# Reading substitutions in an antibody against a DUF2158 protein

Target, a bacterial DUF2158 domain-containing protein: MAEIKVGDRVMLKSGGPVMTVNEINDNDVSCQWFEGSNIKGATFVKEVLKKYSSTVSGSGYSNFS

Starting antibody Fv: VH: EVQLVESGGGLVQPGGSLRLSCAASGFTSGSYNRHWVRQAPGKGLEWVAYINTVLGFISYADSVKGRFTISADTSKNTAYLQMNSLRAEDTAVYYCARINPPFSGGTRRSWDNVLYYWGQGTLVTVSS VL: DIQMTQSPSSLSASVGDRVTITCRASQSIDDSLAWYQQKPGKAPKLLIYSASNLLSGVPSRFSGSRSGTDFTLTISSLQPEDFATYYCQQYLSLPFTFGQGTKVEIK

A model of the two together, with the target as the first chain:
Amino acid sequence: MAEIKVGDRVMLKSGGPVMTVNEINDNDVSCQWFEGSNIKGATFVKEVLKKYSSTVSGSGYSNFS
Amino acid sequence: EVQLVESGGGLVQPGGSLRLSCAASGFTSGSYNRHWVRQAPGKGLEWVAYINTVLGFISYADSVKGRFTISADTSKNTAYLQMNSLRAEDTAVYYCARINPPFSGGTRRSWDNVLYYWGQGTLVTVSS
Amino acid sequence: DIQMTQSPSSLSASVGDRVTITCRASQSIDDSLAWYQQKPGKAPKLLIYSASNLLSGVPSRFSGSRSGTDFTLTISSLQPEDFATYYCQQYLSLPFTFGQGTKVEIK
Repeated sequence: MAEIKVGDRVMLKSGGPVMTVNEINDNDVSCQWFEGSNIKGATFVKEVLKKYSSTVSGSGYSNFS
Repeated sequence: EVQLVESGGGLVQPGGSLRLSCAASGFTSGSYNRHWVRQAPGKGLEWVAYINTVLGFISYADSVKGRFTISADTSKNTAYLQMNSLRAEDTAVYYCARINPPFSGGTRRSWDNVLYYWGQGTLVTVSS
Repeated sequence: DIQMTQSPSSLSASVGDRVTITCRASQSIDDSLAWYQQKPGKAPKLLIYSASNLLSGVPSRFSGSRSGTDFTLTISSLQPEDFATYYCQQYLSLPFTFGQGTKVEIK
């Protein structure tokens, strides 16, 4: 399993919003996301998170991030 | 230990341009987010812009949209505010600010997006 | 946008006085309200976040409370170093918005 890194898109293994990894301190993973115009943040242990990807390799164009 | 330092302020004519910098030190490596907040002489605080490089998100106050551009160079821990088409009403001290997510060991902890760290400010004067 | 209406715009007080500053949000912001202190020539300094949580190192004479969309900053016994301008700010949604400030002056 690839290691979770700052900037990764993640979600809870149990479901929920797609979040972006903001910072990592040891086993604590700080995540941030938006609900409309509202800024949300929470910190989780690594074990409850999984990486999320909607990117498909092939002819798709990758953007900046 | 943690510091934000603005620079690049000065005197500029209406219609001119100026680029502000916000250099950070003492933060752990990771997410890069910065807010710009300005204060006209003798007036209150006005939020100006926000960047979060990991979210890929940028937002501006209506008063500056189309004229100001926020950007960041994460390898230098520095955010920038490019200010074009400057007007007299843009005269202000410009502060950069940042949030501070908590780390305390636990399975889950919500946190606030309050502006915890502030720089000293840099003065921009737009005058003929 | 969420408007923050702060009152009074200024007040005069003596050392030892109880000072109360109020801030009203134009719509619900839950507890996403901060209070800042600003002295002349200095950046704002965070005092209170989440409406009532005192930042570490801020004297206990400062307190914050909420009733619906009304928020209050109280200084229980004003000290000489407390003469400053105070701002409330909502941080629920962008654009972040501030109250106009309350200048606390020596009587």

The site is mostly strand, around target T20–N25, D28–F34 and N38–T43, plus loop residue S37. Numbering is sequential along each chain. Antibody residues are marked heavy or light; all others are the target's. Every structure and outcome here is computed, and none is measured. Each round is compared with the baseline, the best design so far.

## Round 1: heavy Y to L at position 50

Problem: What does losing this CDR-H2 ring do?

Solution: The calculation disfavors it. Heavy Y50 only grazes Q32, F34 and I39. Its ring or hydroxyl may still matter, but the variant has no reliable pose to show how.

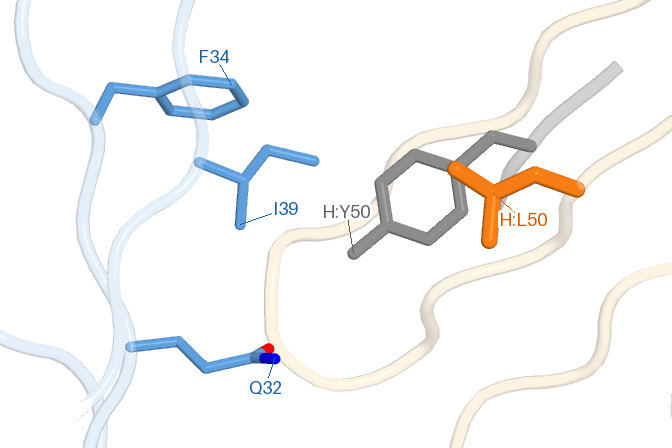
Heavy Y to L at position 50, old side chain gray and new orange, with target Q32, F34 and I39 in blue. Here and below, any dashes link polar atoms that lie close in one sampled model; only those that persist from model to model count as bonds in the text.

## Round 2: heavy G to S at position 106, heavy R to K at 108, light L to I at 92

Problem: How do these conservative CDR-H3 and CDR-L3 substitutions fare?

Solution: The trio is inferior by the score. Originally, heavy G106 skims F44 and V45, heavy R108 rests on F44, and light L92 meets N38. The new pose is uncertain, and no single substitution can be blamed.

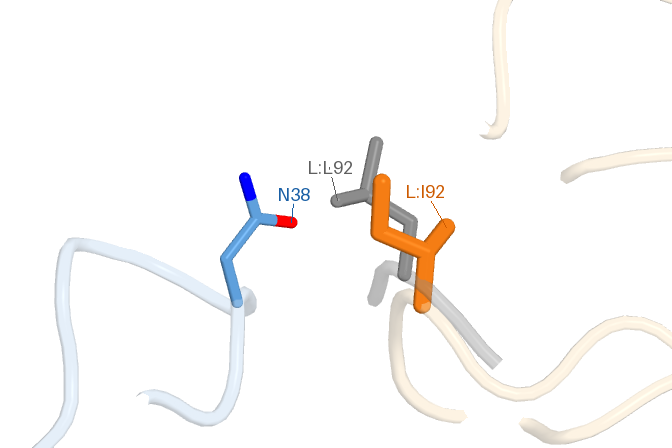
Light L to I at position 92, with target N38.

## Round 3: heavy L to T at position 55

Problem: What follows from a smaller, polar residue in CDR-H2?

Solution: The score is about level, so the baseline stays. Heavy T55 keeps T20 and Q32 but loses F34. A new hydrogen bond from heavy Y50 to Q32 may compensate.

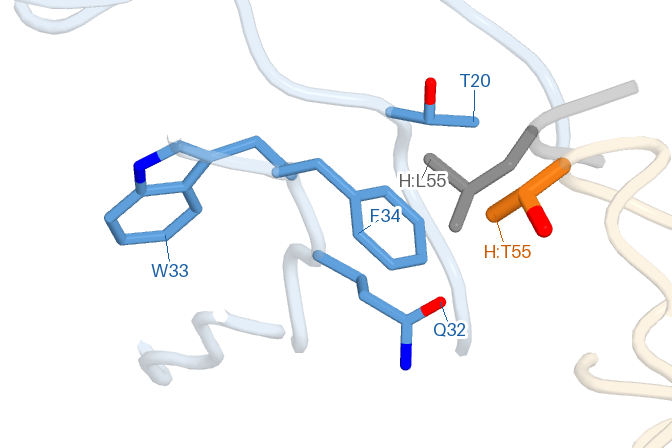
Heavy L to T at position 55, with target T20, Q32, W33 and F34.

## Round 4: light S to R at position 93

Problem: How does a long, positive side chain fare in CDR-L3?

Solution: The calculation has no clear preference, and the baseline stands. Light S93 lies against S37 and N38; the variant's pose is too uncertain to place arginine.

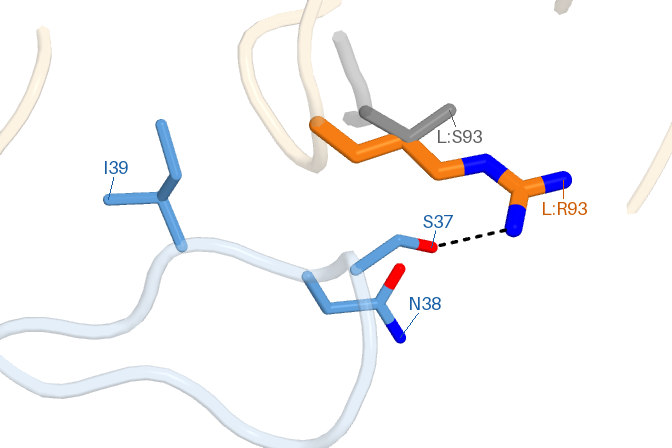
Light S to R at position 93, with target S37, N38 and I39.

## Round 5: light S to L at position 93

Problem: What about a hydrophobic residue here?

Solution: Leucine is disfavored by the calculation, with no dependable pose. Since the larger arginine is tolerated, polarity may matter more than size beside the polar S37 and N38.

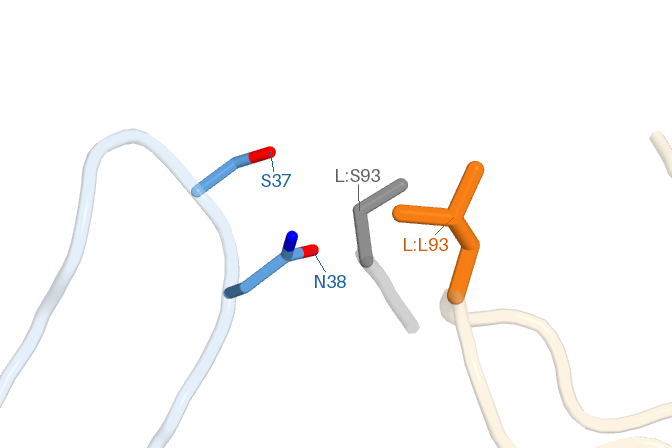
Light S to L at position 93, with target S37 and N38.

## Round 6: heavy F to Y at position 103

Problem: What does one added hydroxyl do in CDR-H3?

Solution: Tyrosine is inferior by the score. Heavy F103 nestles among E23, I24, N25, D28, S30 and T43. A hydroxyl might crowd this patch, though the unresolved pose leaves that a guess.

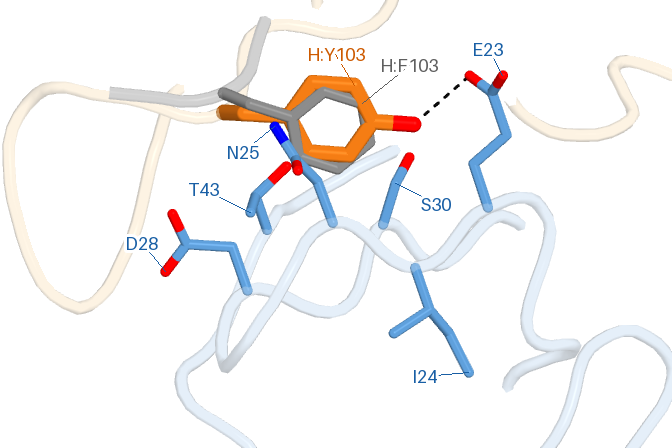
Heavy F to Y at position 103, with target E23, I24, N25, D28, S30 and T43.

## Round 7: heavy I to G at position 99

Problem: Does this side chain near the start of CDR-H3 matter?

Solution: The score scarcely moves, leaving the baseline in place. Heavy I99 only brushes Q32, so it may contribute little, although the glycine variant's pose is uncertain.

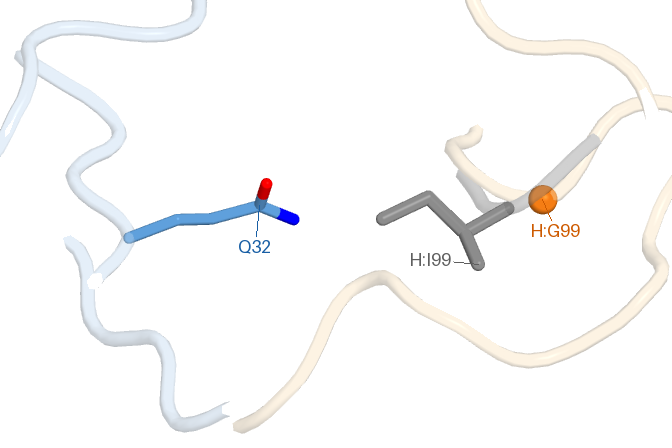
Heavy I to G at position 99, with target Q32.

## Round 8: heavy S to K at position 104, T to W at 107, W to N at 111

Problem: What comes of reworking CDR-H3 this way?

Solution: The set is neither favored nor disfavored, and the baseline holds. Heavy W111 lies on Q32, G41 and A42, hydrogen-bonding to the last two and T43; heavy N111 instead bonds to the I39 and G41 backbone. Heavy D112 takes up bonds to G41 and A42, and heavy W107 reaches V48, while heavy K104, like serine, only grazes D28. Heavy F103 loses E23, N25 and D28, so gains and losses may cancel.

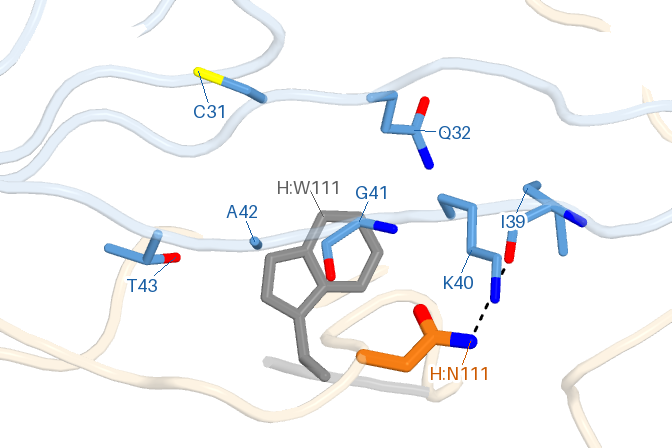
Heavy W to N at position 111, with target C31, Q32 and I39 through T43.

## Round 9: heavy N to D at position 33

Problem: What does a negative charge do in CDR-H1?

Solution: The calculation favors it, and it enters the baseline. Neither residue touches the target steadily. Heavy Y50 now leans on I39, but the contacts leave the gain largely unexplained.

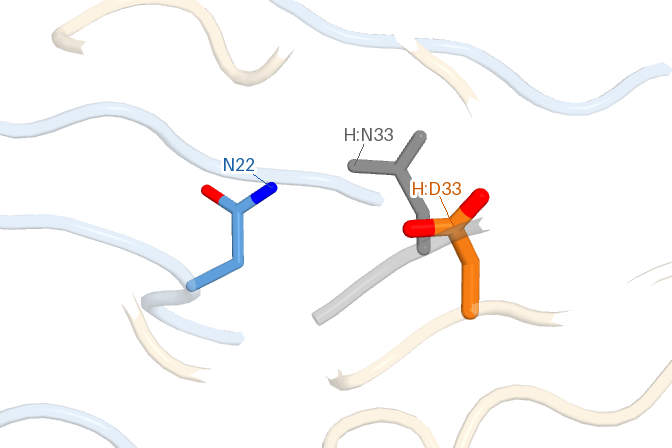
Heavy N to D at position 33, with target N22.

## Round 10: heavy S to V at position 29, heavy F to Y at 57, light L to I at 94

Problem: How do substitutions across CDR-H1, CDR-H2 and CDR-L3 combine?

Solution: The result is inferior by the score. Heavy V29 firms up a faint contact with E23, and light I94 preserves the S37 backbone bond and I39 contact. Heavy Y57 keeps F34 but loses S62 and F64, a possible cause that is not isolated.

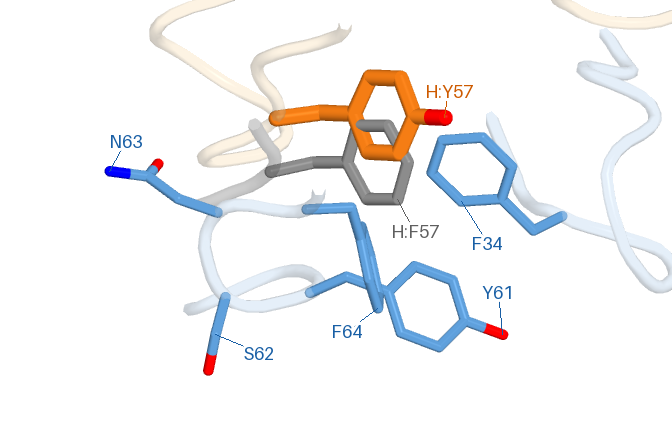
Heavy F to Y at position 57, with target F34 and Y61 through F64.

## Round 11: heavy L to M at position 55

Problem: How does an unbranched side chain fare in CDR-H2?

Solution: Methionine is superior by the score and joins the baseline. It retains T20, Q32 and F34 and adds W33, while light L92 gains a backbone hydrogen bond with I39. A flexible hydrophobic chain plausibly follows this surface more closely.

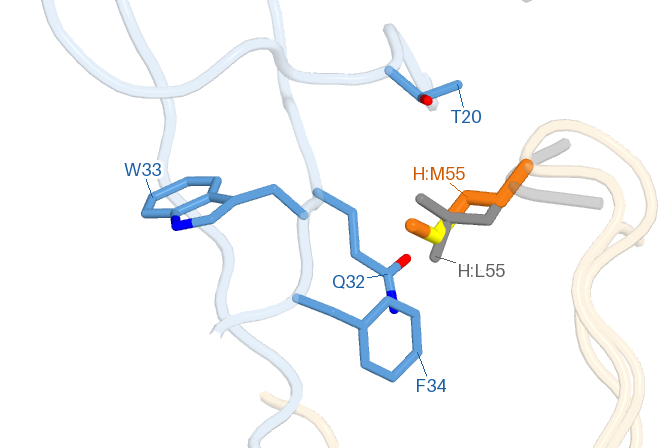
Heavy L to M at position 55, with target T20, Q32, W33 and F34.

## Round 12: heavy W to T at position 111

Problem: What happens when this CDR-H3 residue alone shrinks?

Solution: The calculation strongly disfavors it. Heavy W111 now covers Q32, K40 and G41; threonine touches G41 and A42 and bonds to the G41 backbone. Despite some gains elsewhere, heavy Y32 and heavy F103 lose hydrogen bonds to E23. Lost coverage may unsettle the interface, something the rearranged contacts of round 8 perhaps offset.

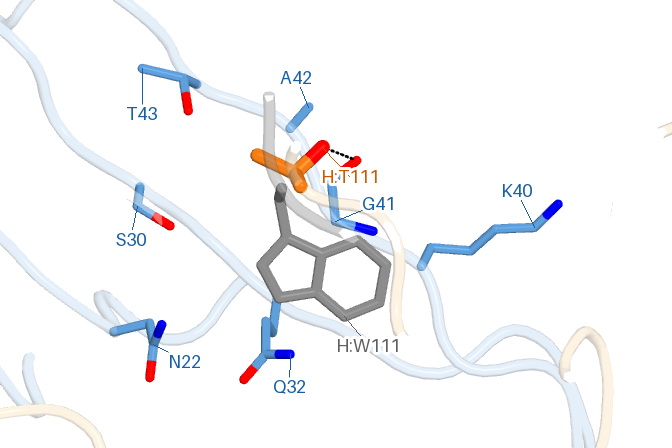
Heavy W to T at position 111, with target N22, S30, Q32 and K40 through T43.

## Round 13: heavy M to W at position 55

Problem: How does a large ring compare in CDR-H2?

Solution: Tryptophan is far inferior by the score. It trades W33 for Y61 and hydrogen-bonds to Q32, but the pose shifts. Heavy F103 loses its backbone bond to E23, and light L94 leaves I39. Rigid bulk seems to gain local contacts at the expense of overall fit.

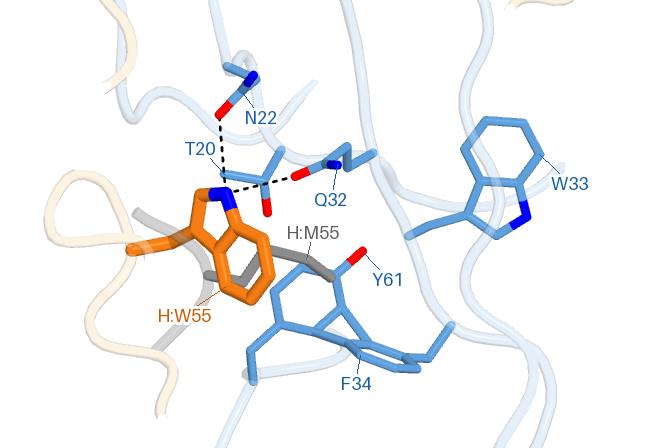
Heavy M to W at position 55, with target T20, N22, Q32, W33, F34 and Y61.

## Round 14: heavy T to R at position 28, W to F at 111, N to F at 113

Problem: What do a CDR-H1 charge and two CDR-H3 phenylalanines bring?

Solution: The set is favored by the calculation and carried forward. Heavy position 28 makes no steady contact either way. Heavy F111 keeps only G41, while heavy F113 spreads from asparagine's I39 contact onto Q32, K40 and G41. Heavy V54 gains V6, though some contacts lapse, including heavy M55 with W33. Heavy F113 may inherit tryptophan's covering role, but credit belongs to the set.

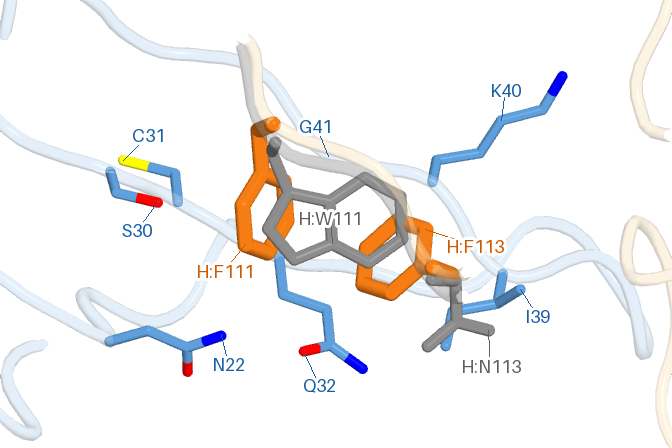
Heavy W to F at position 111 and N to F at 113, with target N22, S30 through Q32 and I39 through G41.

## Round 15: heavy S to A at position 104

Problem: Does this CDR-H3 hydroxyl matter?

Solution: The score is essentially unchanged, as is the baseline. Neither residue has a steady target contact, which fits the indifference.

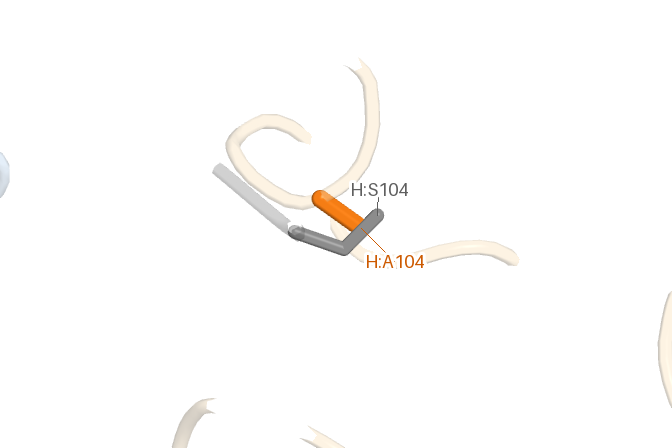
Heavy S to A at position 104, with no target residue near enough to draw.

## Round 16: heavy Y to L at position 32, heavy M to Q at 55, light S to Q at 93

Problem: How does this combination across three loops fare?

Solution: It is heavily disfavored by the calculation and yields no trustworthy pose. In the baseline, heavy Y32 lies on N22 and E23 and hydrogen-bonds to E23, heavy M55 covers T20, Q32 and F34, and light S93 bonds to S37 and N38. Leucine cannot make tyrosine's side-chain bond, but the three effects cannot be separated.

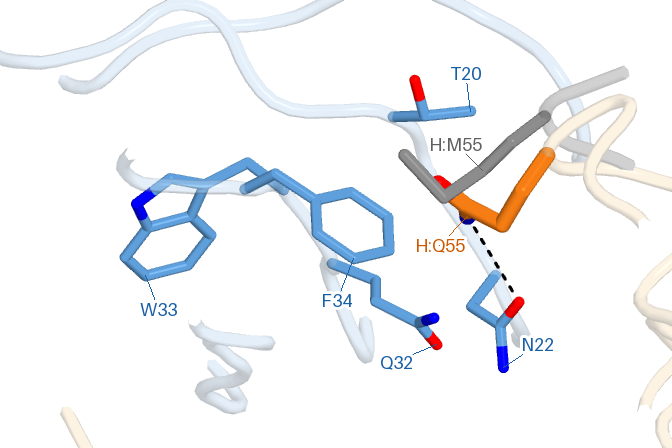
Heavy M to Q at position 55, with target T20, N22, Q32, W33 and F34.

## The resulting design

The best design comes from round 14 and carries heavy R28, D33, M55, F111 and F113. It is far superior to the start by the score, with a confidently predicted interface.

Final sequence: VH: EVQLVESGGGLVQPGGSLRLSCAASGFRSGSYDRHWVRQAPGKGLEWVAYINTVMGFISYADSVKGRFTISADTSKNTAYLQMNSLRAEDTAVYYCARINPPFSGGTRRSFDFVLYYWGQGTLVTVSS VL: DIQMTQSPSSLSASVGDRVTITCRASQSIDDSLAWYQQKPGKAPKLLIYSASNLLSGVPSRFSGSRSGTDFTLTISSLQPEDFATYYCQQYLSLPFTFGQGTKVEIK

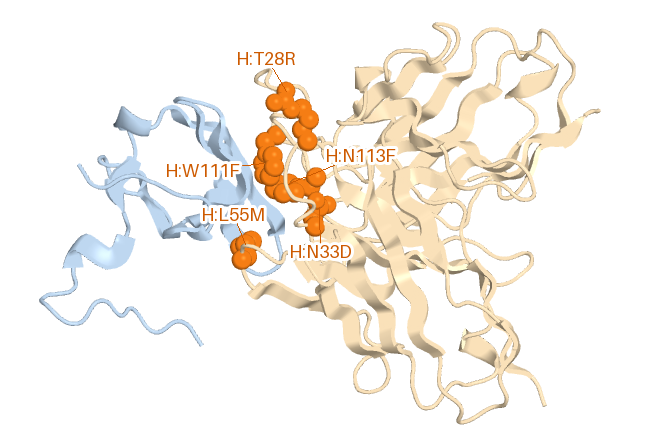
The final complex, target pale blue and antibody pale orange, with side chains that differ from the start as orange spheres.

## What this target wants

The predictions favor aromatic coverage of the strands: phenylalanine at heavy 103 among E23–N25, D28–S30 and T43, and heavy F111 and F113 together over Q32 and I39–G41. At heavy 55, they prefer flexible, hydrophobic methionine against T20, Q32 and F34. Aspartate at heavy 33 helps for unclear reasons.

Polar contacts complete the modelled interface. Heavy Y32 hydrogen-bonds to E23, heavy Y50 and heavy N52 to Q32, and light S93 to S37 and N38, while light L92 and light L94 pair with the target backbone.

The predictions argue against leucine at heavy 50 or light 93, tyrosine at heavy 103, and especially tryptophan at heavy 55 or a lone change to threonine at heavy 111.